Biochemist: Our starting design is a 65-residue minibinder against bacterial malonyl-[acyl-carrier protein] O-methyltransferase.

Target: MEPQEYGLMFEVETAHWWYLGMEKITRATLNQWYSVNFNSSVLDAGCGTGAAMSTYLADYGHVTGIDVSPLALGFCRKRNLTSLALASVTNIPFPPESFDLVTSFDVLYEQAVRNDLAALDEFFRVLRPGGLTLLRLPAYDWLRGQHDLTIHTARRYTVPQVTQLLKDSGFQPLRVTYANTFLFPLALAKRLLERIFPPDPSSSDLSVNVGMLNGLFKHVLASEAFFVSRIGLPFGLSVIALARKPQTA

Starting binder: MKFELIIPRMSDGKKFRFKQEGDKYTVYEYPADSWFGESGPEKKIELKDEKEFDEYIEKYFKEFQ

Predicted starting complex, target first:
Amino acid sequence: MEPQEYGLMFEVETAHWWYLGMEKITRATLNQWYSVNFNSSVLDAGCGTGAAMSTYLADYGHVTGIDVSPLALGFCRKRNLTSLALASVTNIPFPPESFDLVTSFDVLYEQAVRNDLAALDEFFRVLRPGGLTLLRLPAYDWLRGQHDLTIHTARRYTVPQVTQLLKDSGFQPLRVTYANTFLFPLALAKRLLERIFPPDPSSSDLSVNVGMLNGLFKHVLASEAFFVSRIGLPFGLSVIALARKPQTA
Amino acid sequence: MKFELIIPRMSDGKKFRFKQEGDKYTVYEYPADSWFGESGPEKKIELKDEKEFDEYIEKYFKEFQ
Repeated sequence: MEPQEYGLMFEVETAHWWYLGMEKITRATLNQWYSVNFNSSVLDAGCGTGAAMSTYLADYGHVTGIDVSPLALGFCRKRNLTSLALASVTNIPFPPESFDLVTSFDVLYEQAVRNDLAALDEFFRVLRPGGLTLLRLPAYDWLRGQHDLTIHTARRYTVPQVTQLLKDSGFQPLRVTYANTFLFPLALAKRLLERIFPPDPSSSDLSVNVGMLNGLFKHVLASEAFFVSRIGLPFGLSVIALARKPQTA
Repeated sequence: MKFELIIPRMSDGKKFRFKQEGDKYTVYEYPADSWFGESGPEKKIELKDEKEFDEYIEKYFKEFQ
């Protein structure tokens, strides 16, 4: 992530419709299988500016965050987050069986992507038996422009791919599903329209529309929480995956 | 009043734990071949104040990049 993007994320992320909607989806999914207690410990692997840790992840235990960006960790400190490490998700500096929950939100798809199995092996190692991992990943994205795919293409995932990756790392998948489904037709229509009628570089009114629509988009995305947590969705812009480290010795 | 940051040094794999407890600022150096919490630190450096603590953190951040 570019350095200047961290500052913008820090200022706006927690009020953004995507963040708020995904929070609802995440809580609904976790609450079906995860029970917090006094000694519960959570690792946010690829924590960014710490928005999830400083808000809803704190409800699930004592939170530690890791990120490879010193700038991101600087923003975590500004959020008063107290347990941080500078690390790759493929080389986590904690002992085996240190955490009850490992979350990883939109991290494994990056250019270190040939190491996604290595990251899952590290999540498995640092989880206690019976512990959970929760992943959010970009789904197969037919809407990406050529600018995002020039040299080092970010990996996109399908539900079957994520299910198999989890099994190969020793996890028991509990829920693997698409999310961000209800806004998909609008996103597709907008992308197709832009190919026919390329946007005018001087058109600034789109920022006003996004601001006015933030509450609507939040509610539409948040409404998916019931479907994602209970029955799953057959397509979407993201994959949500919850899996358990077996209790076996 | 508490803060903890772990920074690995890529050149040799040693790990540095930057810890604040109230007004006490400490840097611990750990061996490369151990996980945090498995063995004690090899070295301990007590720092004067938050300004020096931040300067050490920035130094070790730069060495990671």

How does it sit?

Structural biologist: Its first strand pairs with the target backbone at Thr82, Leu84 and Leu86. Its helix lies against target Pro70, Arg77 and Leu86, while binder Trp35 reaches from a loop to target Phe94, Pro95, Pro96 and Arg125. Throughout, residues numbered up to 65 are the binder's and higher ones the target's. All structures and outcomes here are computed, not measured. Each round is compared with the reference, the best design so far.

Biochemist: Do phenylalanine 3 to glutamate and leucine 5 to tryptophan cost us any binding?

Structural biologist: Yes, the predicted loss is large. In the reference, these strand residues cover target Arg77, Thr82, Leu84 and Ala85. The variant cannot be placed reliably, so it is only an inference that charge or extra bulk disrupts this packing.

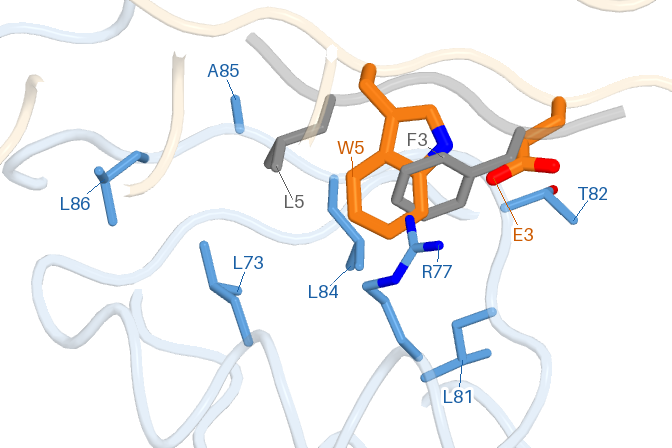
Phenylalanine 3 to glutamate and leucine 5 to tryptophan near target Arg77 and Leu84, with old side chains gray, new ones orange and target residues blue. Only one of the repeated predictions is pictured each time, with dashes for its possible hydrogen bonds; some don't hold up in repeat predictions, and the text doesn't count them.

Biochemist: How do isoleucine 7 to leucine and glutamine 65 to methionine compare with the reference?

Structural biologist: They are predicted to underperform it badly. Position 7 still meets target Leu86, and the terminal Met65 gains Pro70. However, binder Phe3 leaves Arg77 and Leu84, and Asp54 loses its salt bridge to Arg77, which probably outweighs the gain.

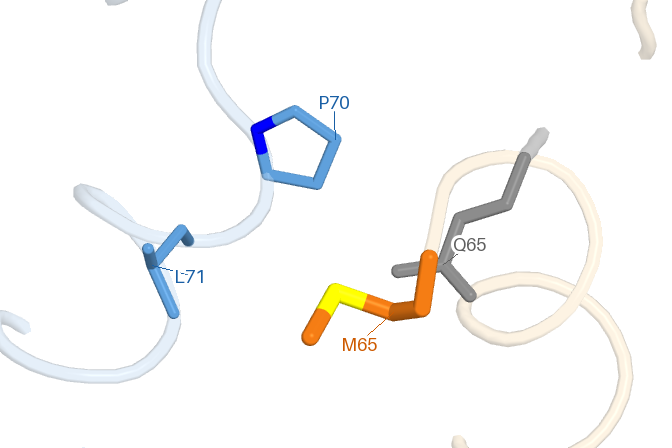
Glutamine 65 to methionine near target Pro70 and Leu71, with the old binder overlaid on the new pose.

Biochemist: Do glutamate 38 to aspartate and phenylalanine 53 to leucine enhance binding?

Structural biologist: No, they reduce predicted binding. Loop position 38 grazes target Pro95 either way. Helix position 53 loses its faint contact with Arg77, and binder Phe3 comes off Leu84, so the larger ring may help support the strand.

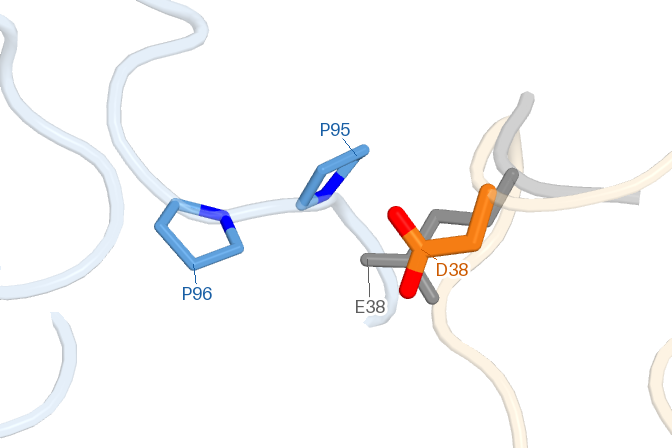
Glutamate 38 to aspartate beside target Pro95 and Pro96.

Biochemist: True or false: tryptophan 35 to tyrosine with phenylalanine 61 to isoleucine would outperform the reference.

Structural biologist: True, by prediction, and this becomes the reference. Tyr35 keeps tryptophan's partners and adds target Pro93; aromatic faces generally sit well against proline rings. Ile61 keeps Pro70 but releases Leu86, while binder Phe36 gains Phe94 and Phe64 gains Ala87. Neither substitution can take sole credit.

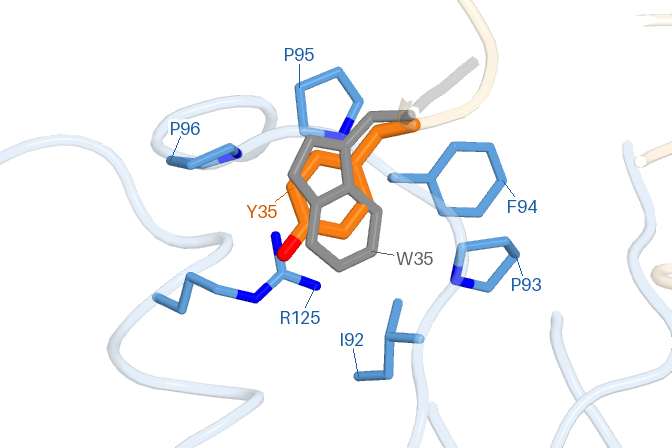
Tryptophan 35 to tyrosine among target Pro93, Phe94, Pro95, Pro96 and Arg125.

Biochemist: Is isoleucine 6 to valine with tyrosine 35 to proline worse than that reference?

Structural biologist: Yes, it is modelled as worse. Val6 preserves the strand pairing, but Pro35 gives up target Pro93, Phe94 and Arg125, and binder Phe36 loses a backbone hydrogen bond to Pro93. The loop seems the likelier cause.

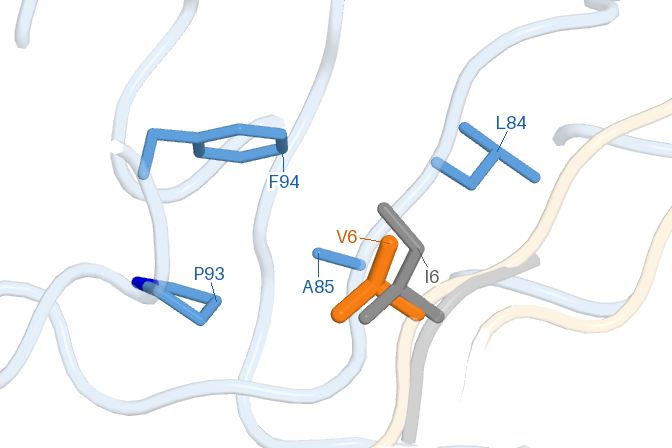
Isoleucine 6 to valine near target Ala85, Pro93 and Phe94.

Biochemist: What is your verdict on isoleucine 61 to leucine with phenylalanine 64 to serine?

Structural biologist: Unfavourable; predicted binding goes down. Leu61 adds target Leu86, but small, polar Ser64 only skims that residue, where phenylalanine covers both it and Ala87. The helix probably misses that hydrophobic cover.

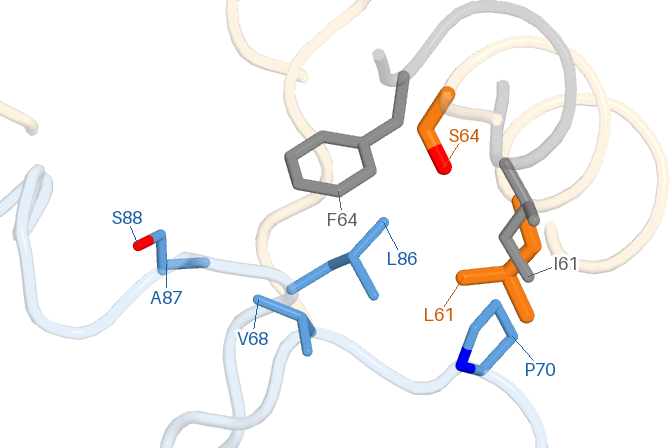
Isoleucine 61 to leucine and phenylalanine 64 to serine near target Pro70, Leu86 and Ala87.

Biochemist: Is there a cost to lysine 15 to glutamate with isoleucine 57 to valine?

Structural biologist: Yes, a large computed one. Position 15, on the second strand, stays marginal to target Pro93, and helix position 57 loses a light touch on Arg77. Those contacts hardly explain it. The effect may be indirect, since binder Tyr35 loses Pro96 and Phe36 its bond to Pro93.

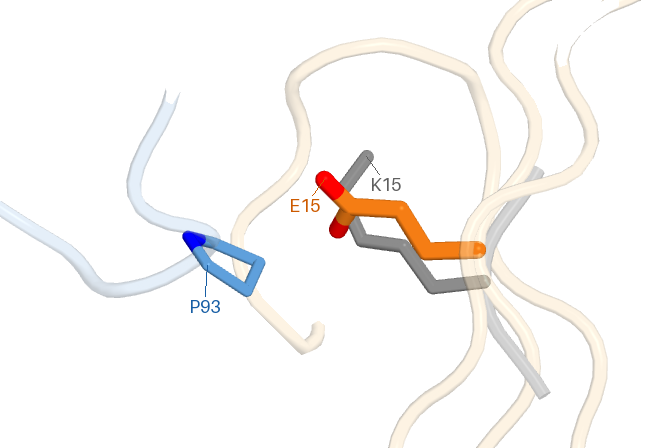
Lysine 15 to glutamate beside target Pro93.

Biochemist: Evaluate lysine 2 to methionine with leucine 5 to glutamine.

Structural biologist: The pair is expected to underperform the reference. Position 2 remains at the fringe of target Thr82. Gln5 keeps Leu84 but loses Ala85, suggesting that a polar amide suits this nonpolar patch less well than leucine.

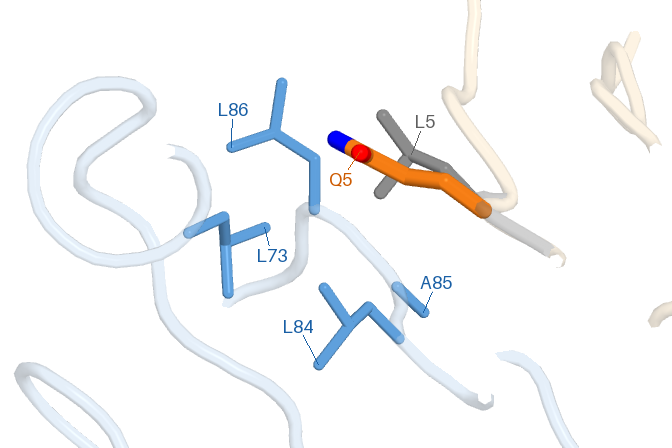
Leucine 5 to glutamine near target Leu84 and Ala85.

Biochemist: Does glutamine 20 to glutamate with phenylalanine 53 to isoleucine improve binding?

Structural biologist: No, modelled binding falls. On the second strand, Glu20 turns a glancing contact with target Arg77 into a salt bridge, while Ile53 loses touch with it. Both rounds replacing Phe53 fare worse, hinting that its ring matters, though neither isolates it.

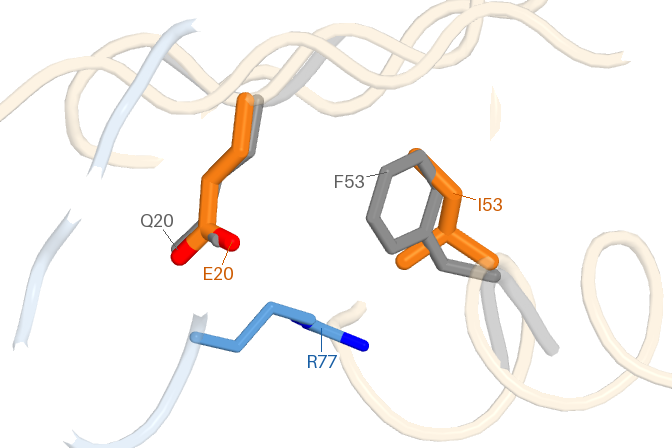
Glutamine 20 to glutamate and phenylalanine 53 to isoleucine around target Arg77.

Biochemist: True or false: lysine 2 to serine with tyrosine 35 to methionine would beat the reference.

Structural biologist: False, it is predicted to underperform. Position 2 again scarcely meets target Thr82. Met35 retains only Pro95 among tyrosine's partners, and binder Phe36 loses its bond to Pro93. A flexible chain apparently cannot replace the flat ring.

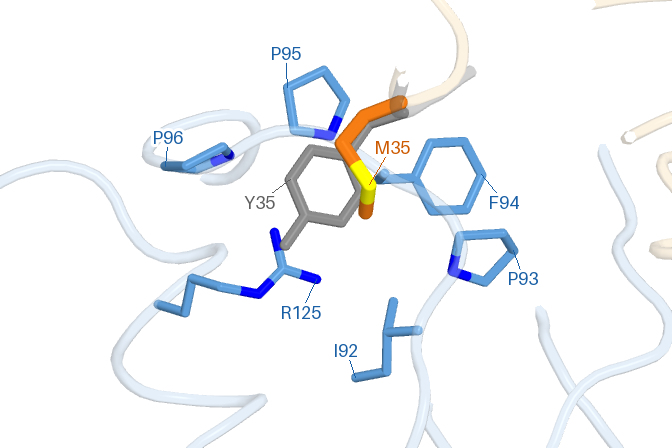
Tyrosine 35 to methionine near target Pro93 through Pro96 and Arg125.

Biochemist: Is phenylalanine 3 to lysine with isoleucine 61 to tryptophan a worse binder?

Structural biologist: Yes, far worse in the predictions. Lys3 trades target Arg77 and Leu84 for Thr82, and Trp61 moves from Pro70 to Leu73 and Arg77. Contacts also shift along the strand and loop. Charge repulsion near Arg77 and added helix bulk could each displace the binder.

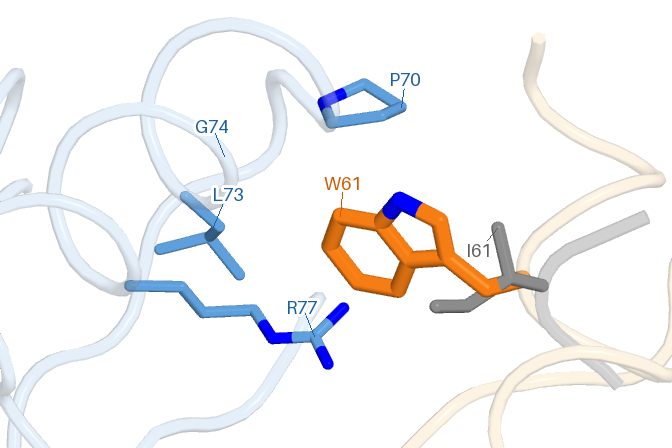
Isoleucine 61 to tryptophan near target Pro70, Leu73 and Arg77, with the old binder overlaid on the new pose.

Biochemist: How would you judge proline 8 to glutamine with phenylalanine 36 to proline?

Structural biologist: Favourably; predicted binding goes up, and both substitutions join the reference. Pro8 only brushes target Leu86 and has no backbone amide hydrogen to donate. Gln8 pairs with the Leu86 backbone, hydrogen-bonds to the Asn91 backbone and rests against Pro93. Pro36 gives up the bond to Pro93 and the contact with Phe94, but binder Ile6 and Lys15 now lean on Pro93. Longer strand pairing plausibly helps, although the two effects cannot be separated.

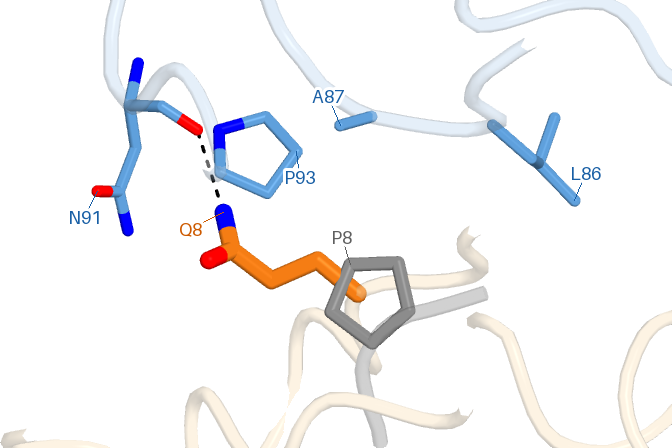
Proline 8 to glutamine near target Leu86, Asn91 and Pro93.

Biochemist: Do glutamate 29 to phenylalanine and tyrosine 35 to phenylalanine cost us anything?

Structural biologist: No, computed binding roughly holds, and the reference stays. Position 29, on the third strand, has no lasting target contact either way. Phe35 loses target Pro96 and the hydrogen bond tyrosine now makes to Arg125, but keeps the other packing. The ring seems more important than its hydroxyl.

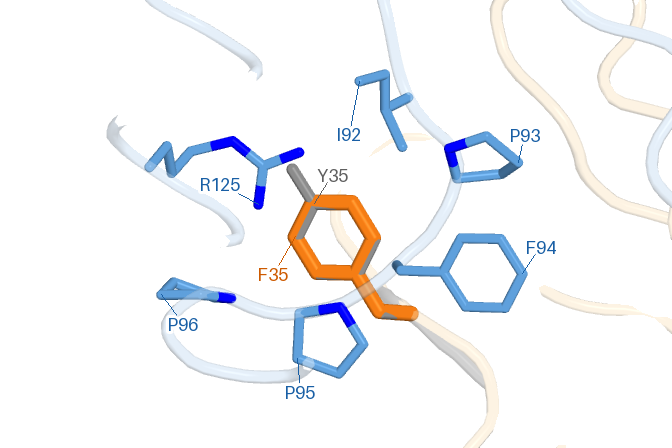
Tyrosine 35 to phenylalanine near target Pro93 through Pro96 and Arg125.

Biochemist: Assess glutamate 4 to leucine with phenylalanine 64 to histidine.

Structural biologist: They are predicted to fall short of the reference. Leu4 keeps the backbone bonds to target Thr82 and Leu84. Phe64 spans Val68, Leu86 and Ala87 in this reference, whereas His64 reaches only Leu86, perhaps because it is smaller and more polar.

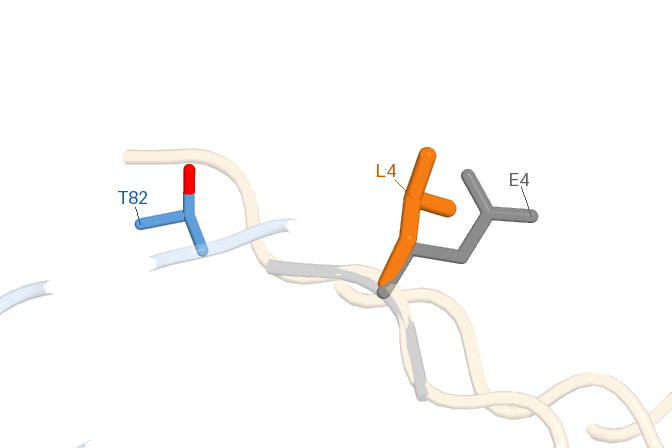
Glutamate 4 to leucine beside target Thr82.

Biochemist: Do glutamine 8 to isoleucine and phenylalanine 64 to isoleucine strengthen binding?

Structural biologist: No, they are expected to weaken it. Ile8 touches target Asn91 and Pro93 but lacks glutamine's hydrogen bonds, and Ile64 has no stable hold on the target. Hydrophobic character alone appears insufficient to keep these interactions.

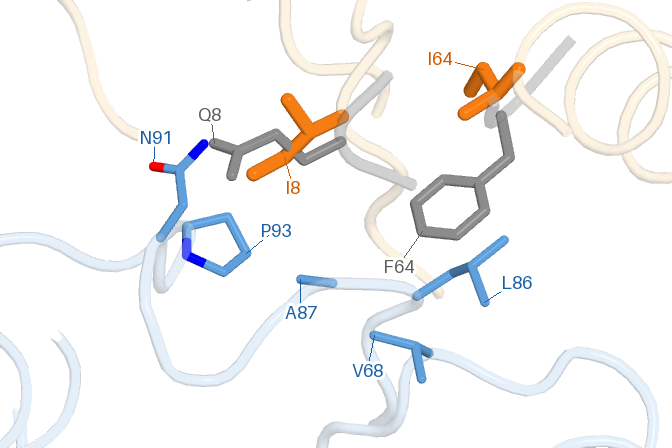
Glutamine 8 to isoleucine and phenylalanine 64 to isoleucine near target Val68, Leu86, Asn91 and Pro93.

Biochemist: Is isoleucine 6 to methionine with lysine 15 to glutamine worse than the reference?

Structural biologist: Yes, it is modelled as worse. Met6 keeps the strand pairing but exchanges target Phe94 for Ala85, and Gln15 draws back from Pro93. Thinner packing against that target loop may be responsible.

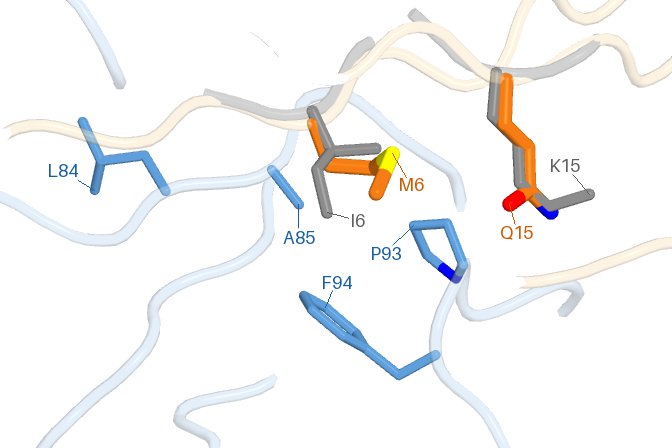
Isoleucine 6 to methionine and lysine 15 to glutamine near target Ala85, Pro93 and Phe94.

Biochemist: Which design comes out best overall?

Structural biologist: The one carrying proline 8 to glutamine, tryptophan 35 to tyrosine, phenylalanine 36 to proline and phenylalanine 61 to isoleucine. It is predicted to bind far better than the start, with a confidently modelled interface.

Its sequence: MKFELIIQRMSDGKKFRFKQEGDKYTVYEYPADSYPGESGPEKKIELKDEKEFDEYIEKYIKEFQ

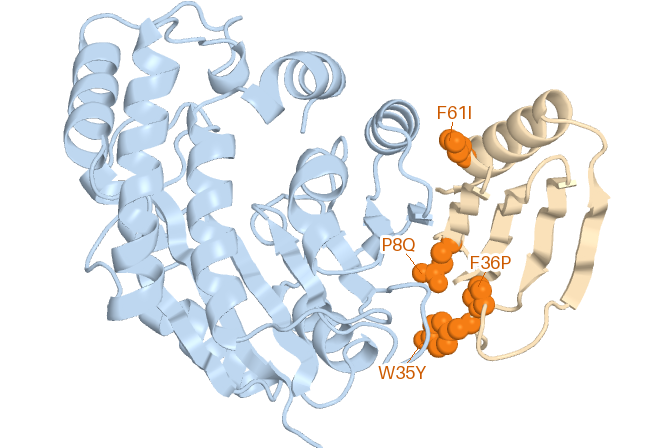
The whole final complex, with the target pale blue, the binder pale orange and side chains that differ from the start as orange spheres.

Biochemist: So what does this target want from a binder?

Structural biologist: The predictions favour a strand whose backbone at positions 4, 6 and 8 pairs with target Thr82, Leu84 and Leu86. Hydrophobic Phe3, Leu5 and Ile6 supply its packing, and Gln8 reaches the backbone of target Asn91. They also favour tyrosine or phenylalanine at 35 against the target's proline-rich loop and Arg125, with Lys15 beside Pro93. On the helix, they favour Ile61 against Pro70, Phe64 over Val68, Leu86 and Ala87, and acidic Asp54 facing Arg77.

Because substitutions come in pairs, individual preferences remain inferences. Still, the predictions argue against charge at 3, a polar or oversized residue at 5, tryptophan at 61, losing the aromatic ring at 35, and replacing Phe53 or Phe64.